Q: The target is a DinB family protein from Cytophagales, and the sequence may be one domain of it.
Target sequence: MNRITFLKTLLGTGLAPAVVLASPAVNSLETEAQRIRLELLDAWAMSEKMTLLTAGQMPADAFDFKYTPEAMTFADQWRHCCQFTVSQLSGRLGVVNPYQTRQLPPVMTKGQIMDELRTMYAFVQKTIREVPDAKLLEKDDFMGSSIPNWRLIYTMENHIIHHRGQCMVYLRLKGVTPEGYLGW
Starting binder, 68 residues: MLEKIKNPDTTKEEAWKLVKEFIEKKSKSTPFGMTPKDIFEAYDMINEAYGRFGSNKEVLDLKFKHVH

Modelled complex:
């Protein structure tokens, strides 16, 4: 029930004092959630910039490079980031999972990886903007720990950082000097 | 294994059991755990089962043993 609907319901006689238009508790939750959304959007915009820079520096013919037979290729690293992030966020936050109707190809080119990274970041940014305030602030179990759902979104970025850091080594092994660190 | 999840006769309980058993088996399939190919198939299975039956918290909490 929004504030206008609540006011009409509460005052069925039409005698509405302006004082009833806002609840401090509701406003506090909306302000906290909005602050968190803005912070998350800023962090994920920086993450996208760093990711596209790092992934984009590798020559296309080196996207199948791996440093040992059991390792992920450079392409696999980014595919894994996309699939893990989307699966975890959709399953835990109750949003539509784009991979339930579209499977990624078994082997992905640089162009396909770069496009999929952009798609994954757009999915996360849309999720941050659209998840209800109460859901963002609600605590849920994550791997045995009680954390607020907005922390889950930060946890997904931490996972990408882990893999992006590994990809710096892939670049160096292929003779590419990584761009300087841009994050904060 | 993805085709088994897609089978219209497969129930919610059967689908999630197949996912868990696949991950457990493949985590032991090499000295280093799951191969990248098996990780990707596990995601395909999870995403298919999610679309049919909704999410499964226990599966989302599973850690895949693999080379990072």
């Amino acid at each position: 029930m929004n504030r206008i609907t609540f006011l009409k319901t509460l005052l069925g006689t039409g005698l509405a004092p302006a004082v009833v238009l806002a609840s401090p508790a509701v406003n506090s939750l909306e302000t906290e959630a909005q602050r968190i959304r803005l912070e998350l959007l800023d962090a994920w915009a920086m993450s996208e910039k760093m990711t596209l820079l790092t992934a984009g520096q590798m020559p296309a013919d080196a996207f199948d490079f791996k440093y040992t037979p059991e390792a992920m290729t450079f392409a696999d690293q980014w595919r894994h980031c996309c699939q893990f992030t989307v699966s975890q966020l959709s399953g835990r936050l109750g949003v539509v999972n784009p991979y339930q109707t579209r499977q990624l190809p078994p082997v992905m080119t640089k162009g396909q990886i770069m496009d999929e990274l952009r798609t994954m970041y757009a999915f996360v940014q849309k999720t941050i903007r659209e998840v209800p305030d109460a859901k963002l602030l609600e605590k849920d179990d994550f791997m045995g720990s009680s954390i607020p759902n907005w922390r889950l979104i930060y946890t997904m970025e931490n996972h990408i950082i882990h893999h992006r850091g590994q990809c710096m080594v892939y670049l160096r092994l292929k003779g590419v000097t990584p761009e300087g660190y841009l994050g904060w | 294994m993805l085709e088994k999840i897609k089978n219209p006769d497969t129930t919610k309980e059967e689908a999630w059991k197949l996912v868990k058993e696949f991950i457990e088996k493949k985590s032991k399939s090499t000295p280093f755990g799951m191969t990248p190919k098996d990780i990707f198939e596990a995601y395909d299975m999870i995403n298919e089962a999610y679309g049919r039956f909704g999410s499964n918290k226990e599966v989302l909490d599973l850690k895949f043993k693999h080379v990072h």
Nothing here is measured in a lab: the structures are computed, and each effect is called from a prediction model's own rating of the interface. Might the F32S/K57E candidate be expected to bind the target more poorly than this starting design?

A: Yes, much poorer binding is predicted, so the starting design remains the working design. F32, in a binder loop, packs against the target's E70. K57, on helix 4, hydrogen-bonds to the backbone of the target's D141, although the target's like-charged R92 is close by. The candidate has no reliably placed interface, so the new contacts can't be read. One plausible reason is that E57 brings negative charge towards an acidic stretch of the target, but the two replacements aren't separated.

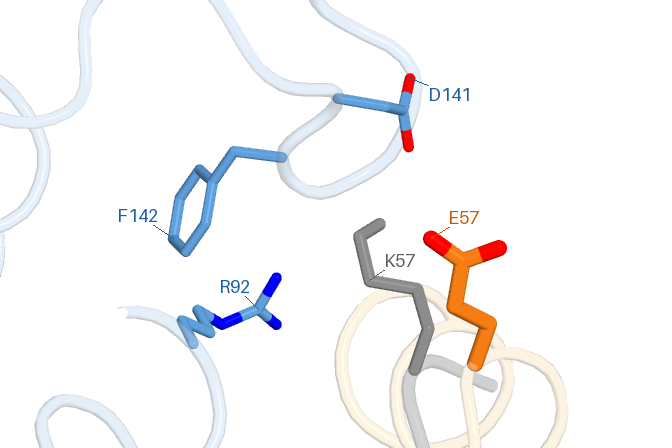
Close-up of K57E, laid onto the earlier design's pose, with the old side chain gray, the new one orange, and the target's R92, D141 and F142 blue. Only one of the repeated predictions is pictured each time, with dashes for its possible hydrogen bonds; the text follows the consensus of the predictions, so the two can differ.

Q: Comment on whether F32Y/E48I/L60A/D61S favours or disfavours binding to the target.

A: It strongly disfavours binding, by prediction, and the working design stands. On helix 4, L60 packs on the target's Q88, G91 and R92; A60 loses that packing and keeps only a backbone hydrogen bond to R92. Its neighbour D61 gives up a salt bridge with R92, and S61 hydrogen-bonds to the target's D141 instead. Y32 loses the loop's hold on E70, while I48, on helix 3, gains packing on Q103. The likely cost is the lost bulk and charge around R92, though four replacements changed together.

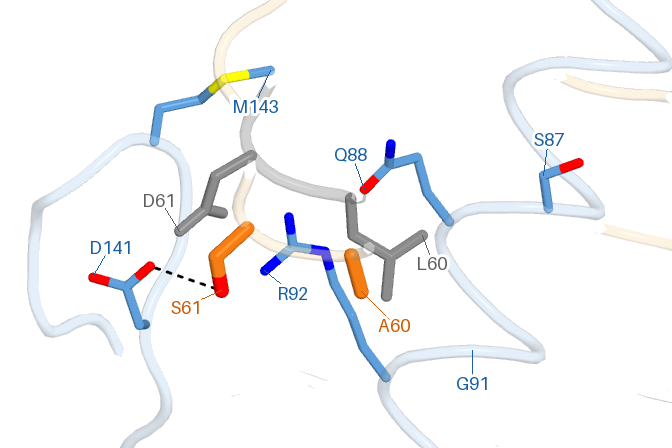
Close-up of L60A and D61S with the target's S87, Q88, G91, R92, D141 and M143.

Q: Is this binder improved by Y50Q/H68I?

A: It appears so: better binding is predicted, and both replacements are carried forward. Y50, on helix 3, hydrogen-bonds to the backbones of the target's S90 and V95 and packs on S90, G91 and N97. Q50 has a smaller footprint, with a hydrogen bond to S90 and packing on G91. Near the binder's end, H68 loses its contacts with the target's H162 and Q166, and I68 only grazes a group of histidines. Elsewhere, the binder's I39 now packs on the target's M72, and F64 on Q88 and M156. Those added greasy contacts may be what helps, but the pair can't be split.

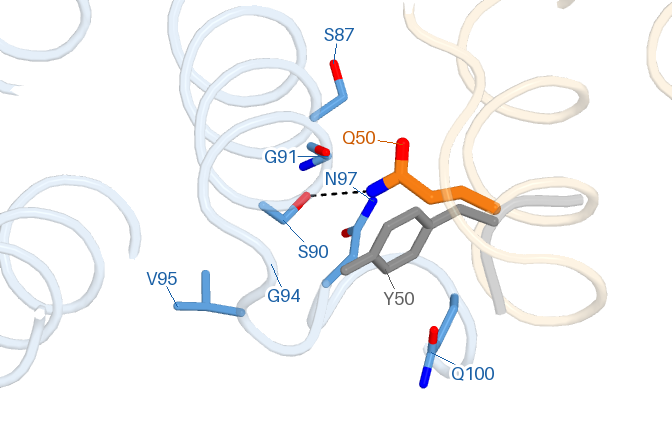
Close-up of Y50Q with the target's S87, S90, G91, G94, V95, N97 and Q100.

Q: Would F32M/F40W/Q50E/V67A leave the binder binding the target any differently from the working design?

A: Yes, more weakly, according to the prediction, so none of the four is kept. F40, on helix 3, packs on the target's D76, R79 and H80; W40 keeps only D76. Nearby, the binder's Y43 loses its packing on H80 and F84. E50 gives up Q50's hydrogen bond to S90, and M32 and A67 make only slight contact. N47 does gain hydrogen bonds to the target's Y99 and Q100. Perhaps the larger tryptophan ring doesn't fit where phenylalanine did, but any of the other three could contribute.

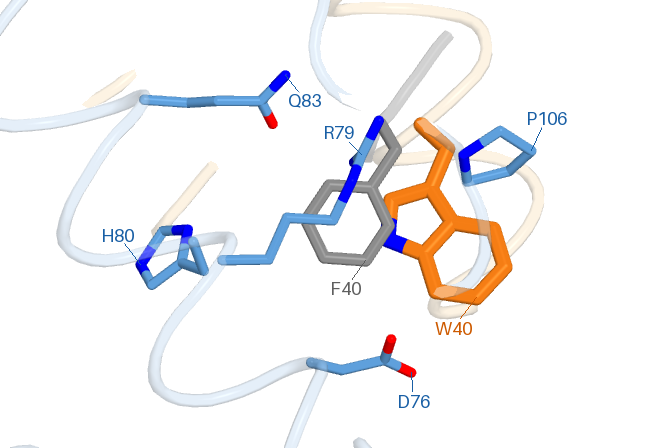
Close-up of F40W with the target's D76, R79, H80, Q83 and P106.

Q: What's the verdict on K37A/M45L/K63I/H66Y?

A: Favourable: binding is predicted to improve, and all four replacements join the working design. Only position 63, on helix 4, has a clear contact to compare. K63 hydrogen-bonds to the target's S87, whereas I63 packs on F84. A greasy side chain plausibly suits that aromatic neighbour better than a charged one. Positions 37 and 45 on helix 3, and 66 on helix 4, have no steady contact with the target before or after, so their share is unknown.

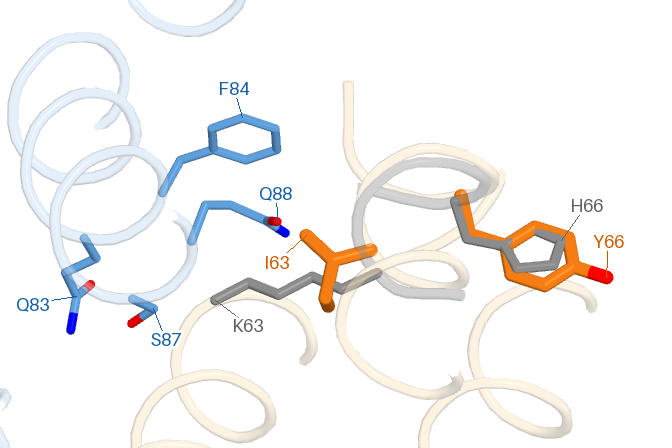
Close-up of K63I and H66Y with the target's Q83, F84, S87 and Q88.

Q: True or false: relative to the working design, F40I/Y43F/N47D/L60Y would favour binding to the target.

A: False; it would disfavour binding, and by a wide margin in the prediction. I40 packs only on the target's R79, losing D76 and H80. Y43 hydrogen-bonds to H80 and packs on H80, Q83 and F84; F43 has no hydroxyl for that bond and loses H80 altogether. D47 still reaches S87 and N97 and adds Q83, but drops its packing on Y99. Y60 keeps its packing on G91 and R92 but not on Q88. The weakened grip on H80 is a likely factor, though not an isolated one. The working design is unchanged.

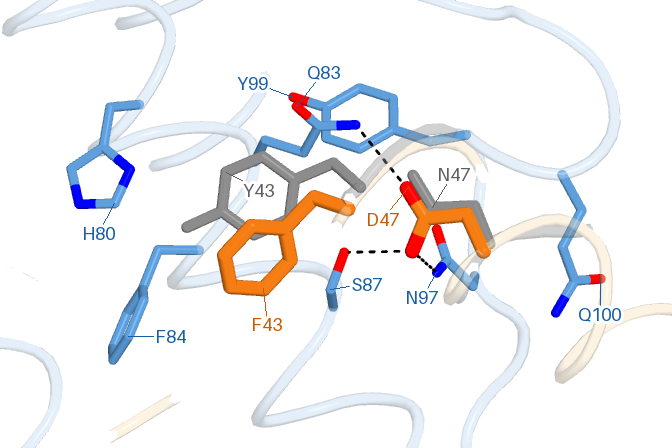
Close-up of N47D and Y43F with the target's H80, Q83, F84, S87, N97, Y99 and Q100.

Q: Might the S55G/F64K variant be expected to bind the target more poorly?

A: Yes, far poorer binding is expected from the prediction, and the working design stays. S55, in a loop, hydrogen-bonds to the backbone of the target's G91. F64, on helix 4, fills a mostly greasy site formed by the target's F84, Q88, F142, M143, T155 and M156. The model can't settle how this candidate docks, so its own contacts say nothing dependable. A charged lysine is probably a poor match for that site, but S55G also removes a side chain that was hydrogen-bonding.

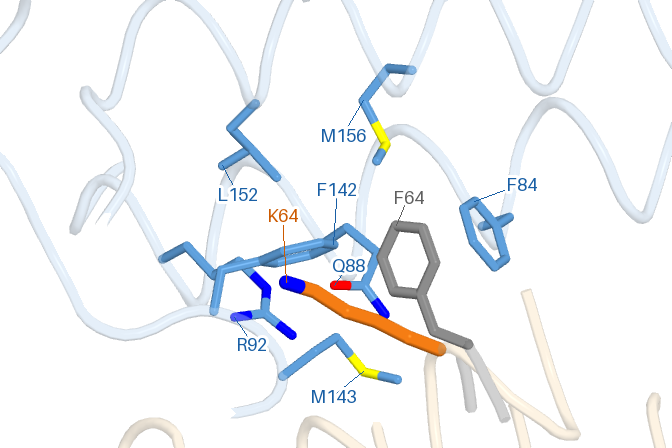
Close-up of F64K, laid onto the earlier design's pose, with the target's F84, Q88, R92, F142, M143, L152 and M156.

Q: Comment on whether F64V/K65W favours or disfavours binding to the target.

A: It does neither; predicted binding is about the same, and the working design is kept as it was. V64 is smaller than F64 and packs only on the target's F84 and M143. Beside it, W65 packs on M143, which K65 only grazes. The binder's I63 loses its packing on F84. The tryptophan's new contact may offset what the valine gives up, but the pair was never tried apart.

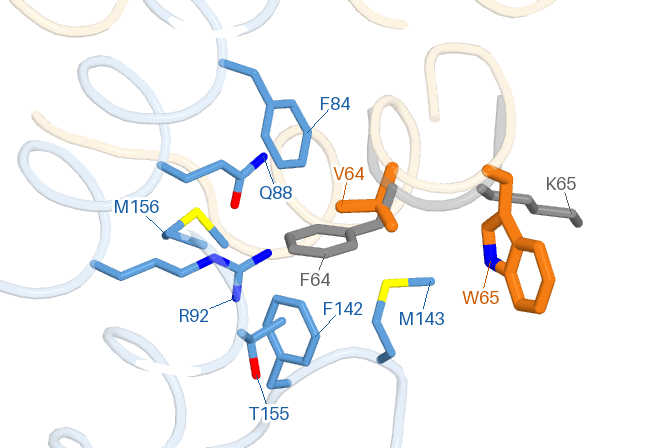
Close-up of F64V and K65W with the target's F84, Q88, R92, F142, M143, T155 and M156.

Q: Is this binder improved by A42L/I46A?

A: It appears so, with better binding predicted, and both replacements are carried forward. Yet neither position, both on helix 3, has a steady contact with the target before or after. The contacts therefore don't explain the gain. An effect within the binder itself is possible, but nothing here shows it.

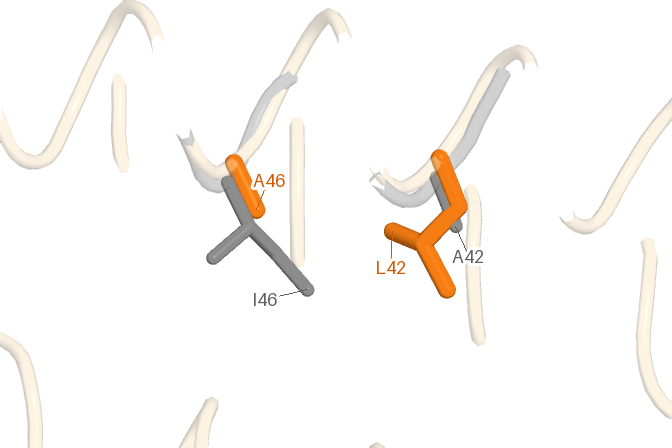
Close-up of A42L and I46A, with no target residue close enough to be drawn.

Q: Would F32S/P36A/S55A/L60F leave the binder binding the target any differently from the working design?

A: Yes, more weakly, the prediction says, and the working design is retained. S32 only brushes E70, where F32 packs. P36, at helix 3, packs on the target's M72, but A36 makes only slight contact there. A55 still packs on G91 but loses the serine's hydrogen bond to its backbone. F60 keeps all of L60's listed contacts, and Q50 gains contact with the target's N97. Smaller side chains at 32 and 36 may loosen that edge of the interface, though the blame can't be divided.

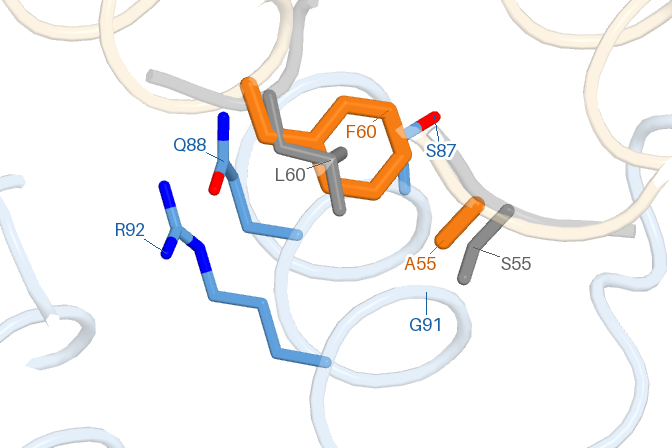
Close-up of L60F and S55A with the target's S87, Q88, G91 and R92.

Q: What's the verdict on K57N/I63W?

A: Unfavourable, with much weaker binding predicted; neither replacement is kept. In the working design, K57 forms a salt bridge with the target's D140. N57 has no steady contact with the target. W63 keeps I63's packing on F84 and adds S87, while the binder's Y43 loses its packing on H80. Losing a positive charge opposite D140 is a likely cause, but the bulkier W63 may contribute.

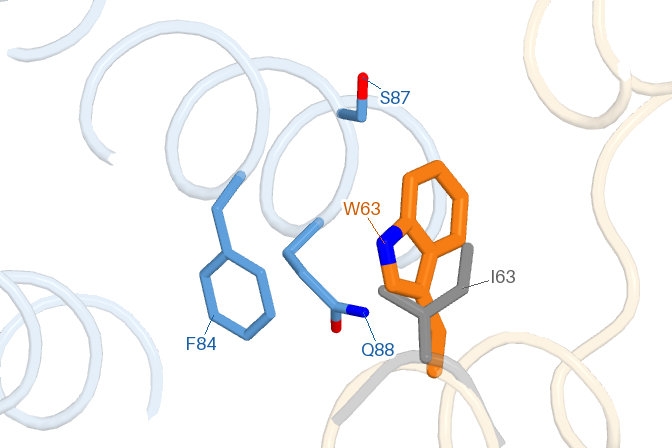
Close-up of I63W with the target's F84, S87 and Q88.

Q: True or false: relative to the working design, F40Y/L60S would favour binding to the target.

A: False; it would disfavour binding, and the predicted loss is large. Y40 gains a hydrogen bond to D76 and still packs on D76 and R79, but loses H80. S60 keeps the backbone hydrogen bonds to Q88 and R92, yet all of L60's packing is gone. Serine is probably too small and polar to replace leucine here, though F40Y may add to the loss. The working design stays as it is.

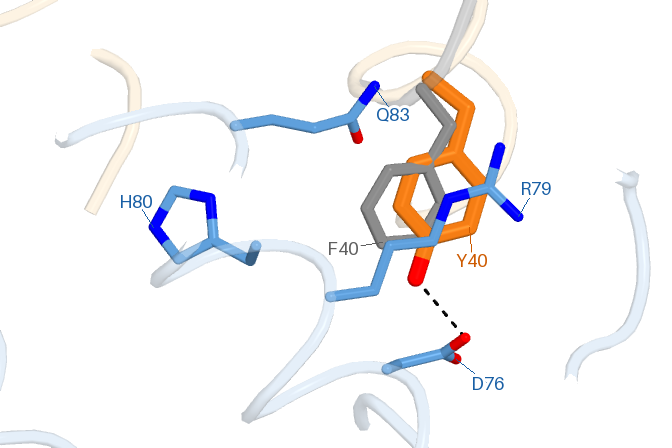
Close-up of F40Y with the target's D76, R79, H80 and Q83.

Q: Might the F40Y/Y43R variant be expected to bind the target more poorly?

A: Yes, far more poorly, on the model's prediction, so the working design holds. Y40 now hydrogen-bonds to R79 and packs on R79 and P106, leaving D76 and H80. R43 keeps the hydrogen bond to H80 but packs only on Q83, losing H80 and F84. The binder's N47 also loses its contacts with N97 and Y99. Arginine has no aromatic ring to replace tyrosine's, which may matter more than the hydrogen bond it preserves. The two replacements remain unseparated.

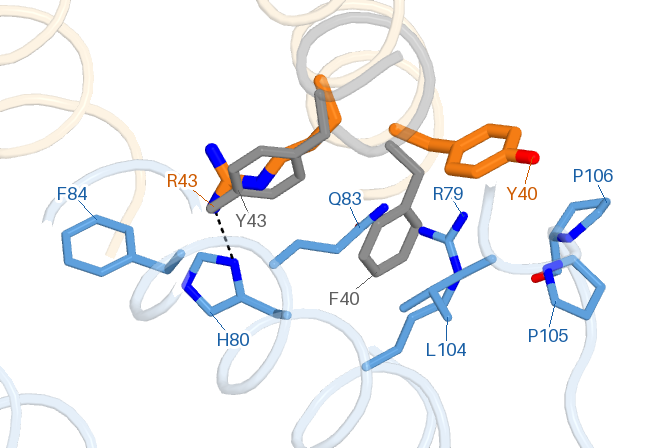
Close-up of F40Y and Y43R with the target's R79, H80, Q83, F84, L104, P105 and P106.

Q: Comment on whether F40A/L60F favours or disfavours binding to the target.

A: It disfavours binding, with a large predicted loss, and the working design is unchanged. A40 merely grazes R79, where F40 packs on D76, R79 and H80. F60 keeps the backbone hydrogen bonds and the packing on Q88 and G91, but not the packing on R92. New hydrogen bonds from N47 to Q83 and from Q50 to N97 don't make up for it. The missing ring at 40 is the likelier cause, though L60F isn't cleared.

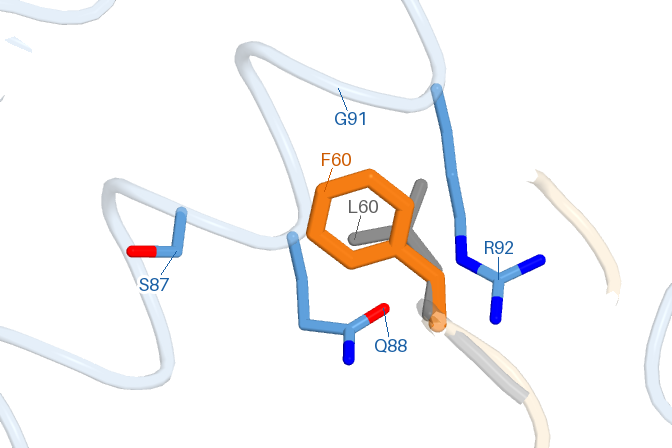
Close-up of L60F with the target's S87, Q88, G91 and R92.

Q: Is this binder improved by F40Y/F64Y?

A: It appears not; binding is predicted to worsen, and the working design stays. Y40 hydrogen-bonds to D76 and packs on D76, R79 and P106, but not on H80. Y64 keeps every F64 contact except T155. K65 and V67 even gain contacts, with M143 and H80. So the contacts explain the drop only in part; added polarity at two greasy positions is one possibility.

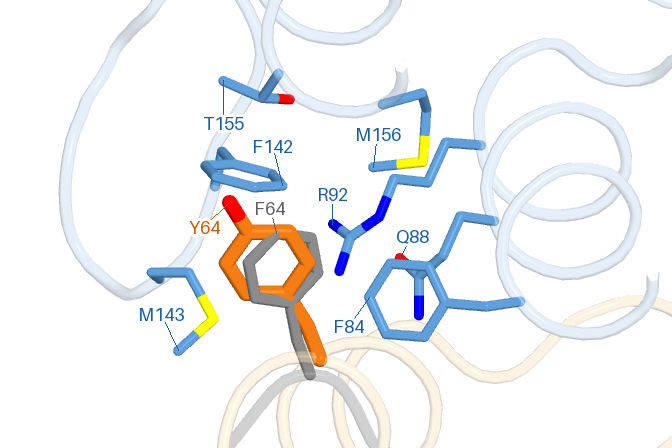
Close-up of F64Y with the target's F84, Q88, R92, F142, M143, T155 and M156.

Q: Would E48D/F64I leave the binder binding the target any differently from the working design?

A: No, essentially no differently, as far as the prediction goes, and the replacements aren't adopted. I64 packs on F84, Q88, F142 and M143 but loses T155 and M156. Position 48, on helix 3, has no steady contact with the target either way. Isoleucine is also greasy, which may be why the site tolerates it.

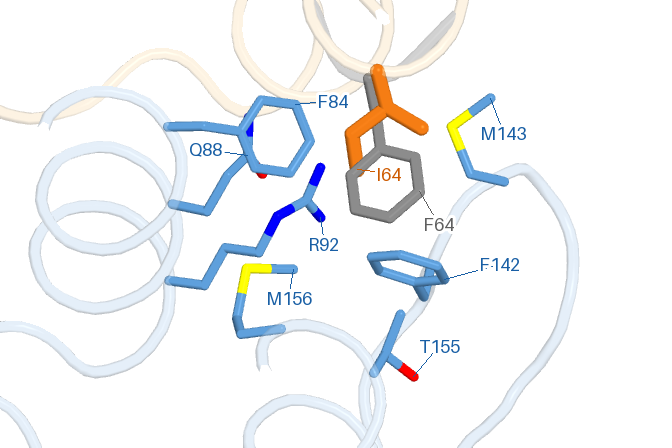
Close-up of F64I with the target's F84, Q88, R92, F142, M143, T155 and M156.

Q: Which design stands at the end, and how does it compare with the start?

A: It is the A42L/I46A candidate, which also carries Y50Q, H68I, K37A, M45L, K63I and H66Y. Its binding is predicted to be far better than the starting design's, and its modelled interface is confident.
Final binder: MLEKIKNPDTTKEEAWKLVKEFIEKKSKSTPFGMTPADIFELYDLANEAQGRFGSNKEVLDLIFKYVI

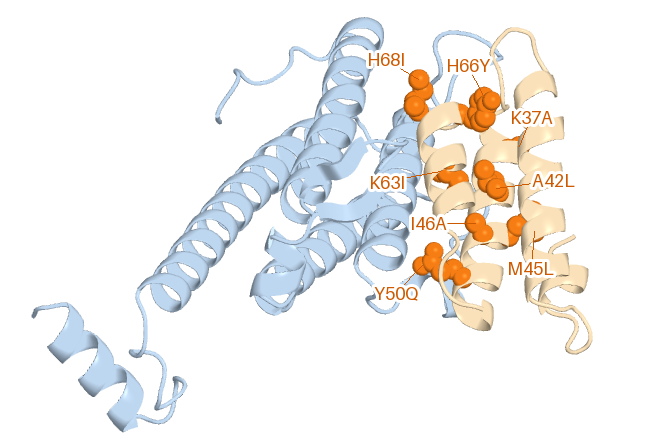
The whole final complex, with the target pale blue, the binder pale orange, and the side chains that differ from the start shown as orange spheres.

Q: So what does this target want from a binder?

A: The predictions favour an aromatic, greasy face on helix 3, with F40 against D76, R79 and H80. Tryptophan, isoleucine, tyrosine and alanine at 40 all appear in weaker candidates, though never alone. Y43 seems to need both its ring and its hydroxyl, since neither phenylalanine nor arginine holds up in the combinations tried.

On helix 4, they favour leucine at 60, packed on Q88, G91 and R92. Alanine, serine, tyrosine and phenylalanine there all come with losses, again alongside other changes. Position 64 wants a greasy side chain: valine and isoleucine come out level in their pairs, while the lysine and tyrosine pairs do worse. I63 suits F84, and K57 suits acidic D140, so glutamate or asparagine at 57 looks unwise. D61 pairs with R92 and is best left acidic.

At the edges, keeping F32 on E70, P36 on M72 and S55 on G91 is the safer course, and glutamine at 50 looks preferable to glutamate. These edge lessons are tentative, because every candidate combined replacements. Finally, A42L/I46A is a reminder that a predicted gain can come from positions that never touch the target.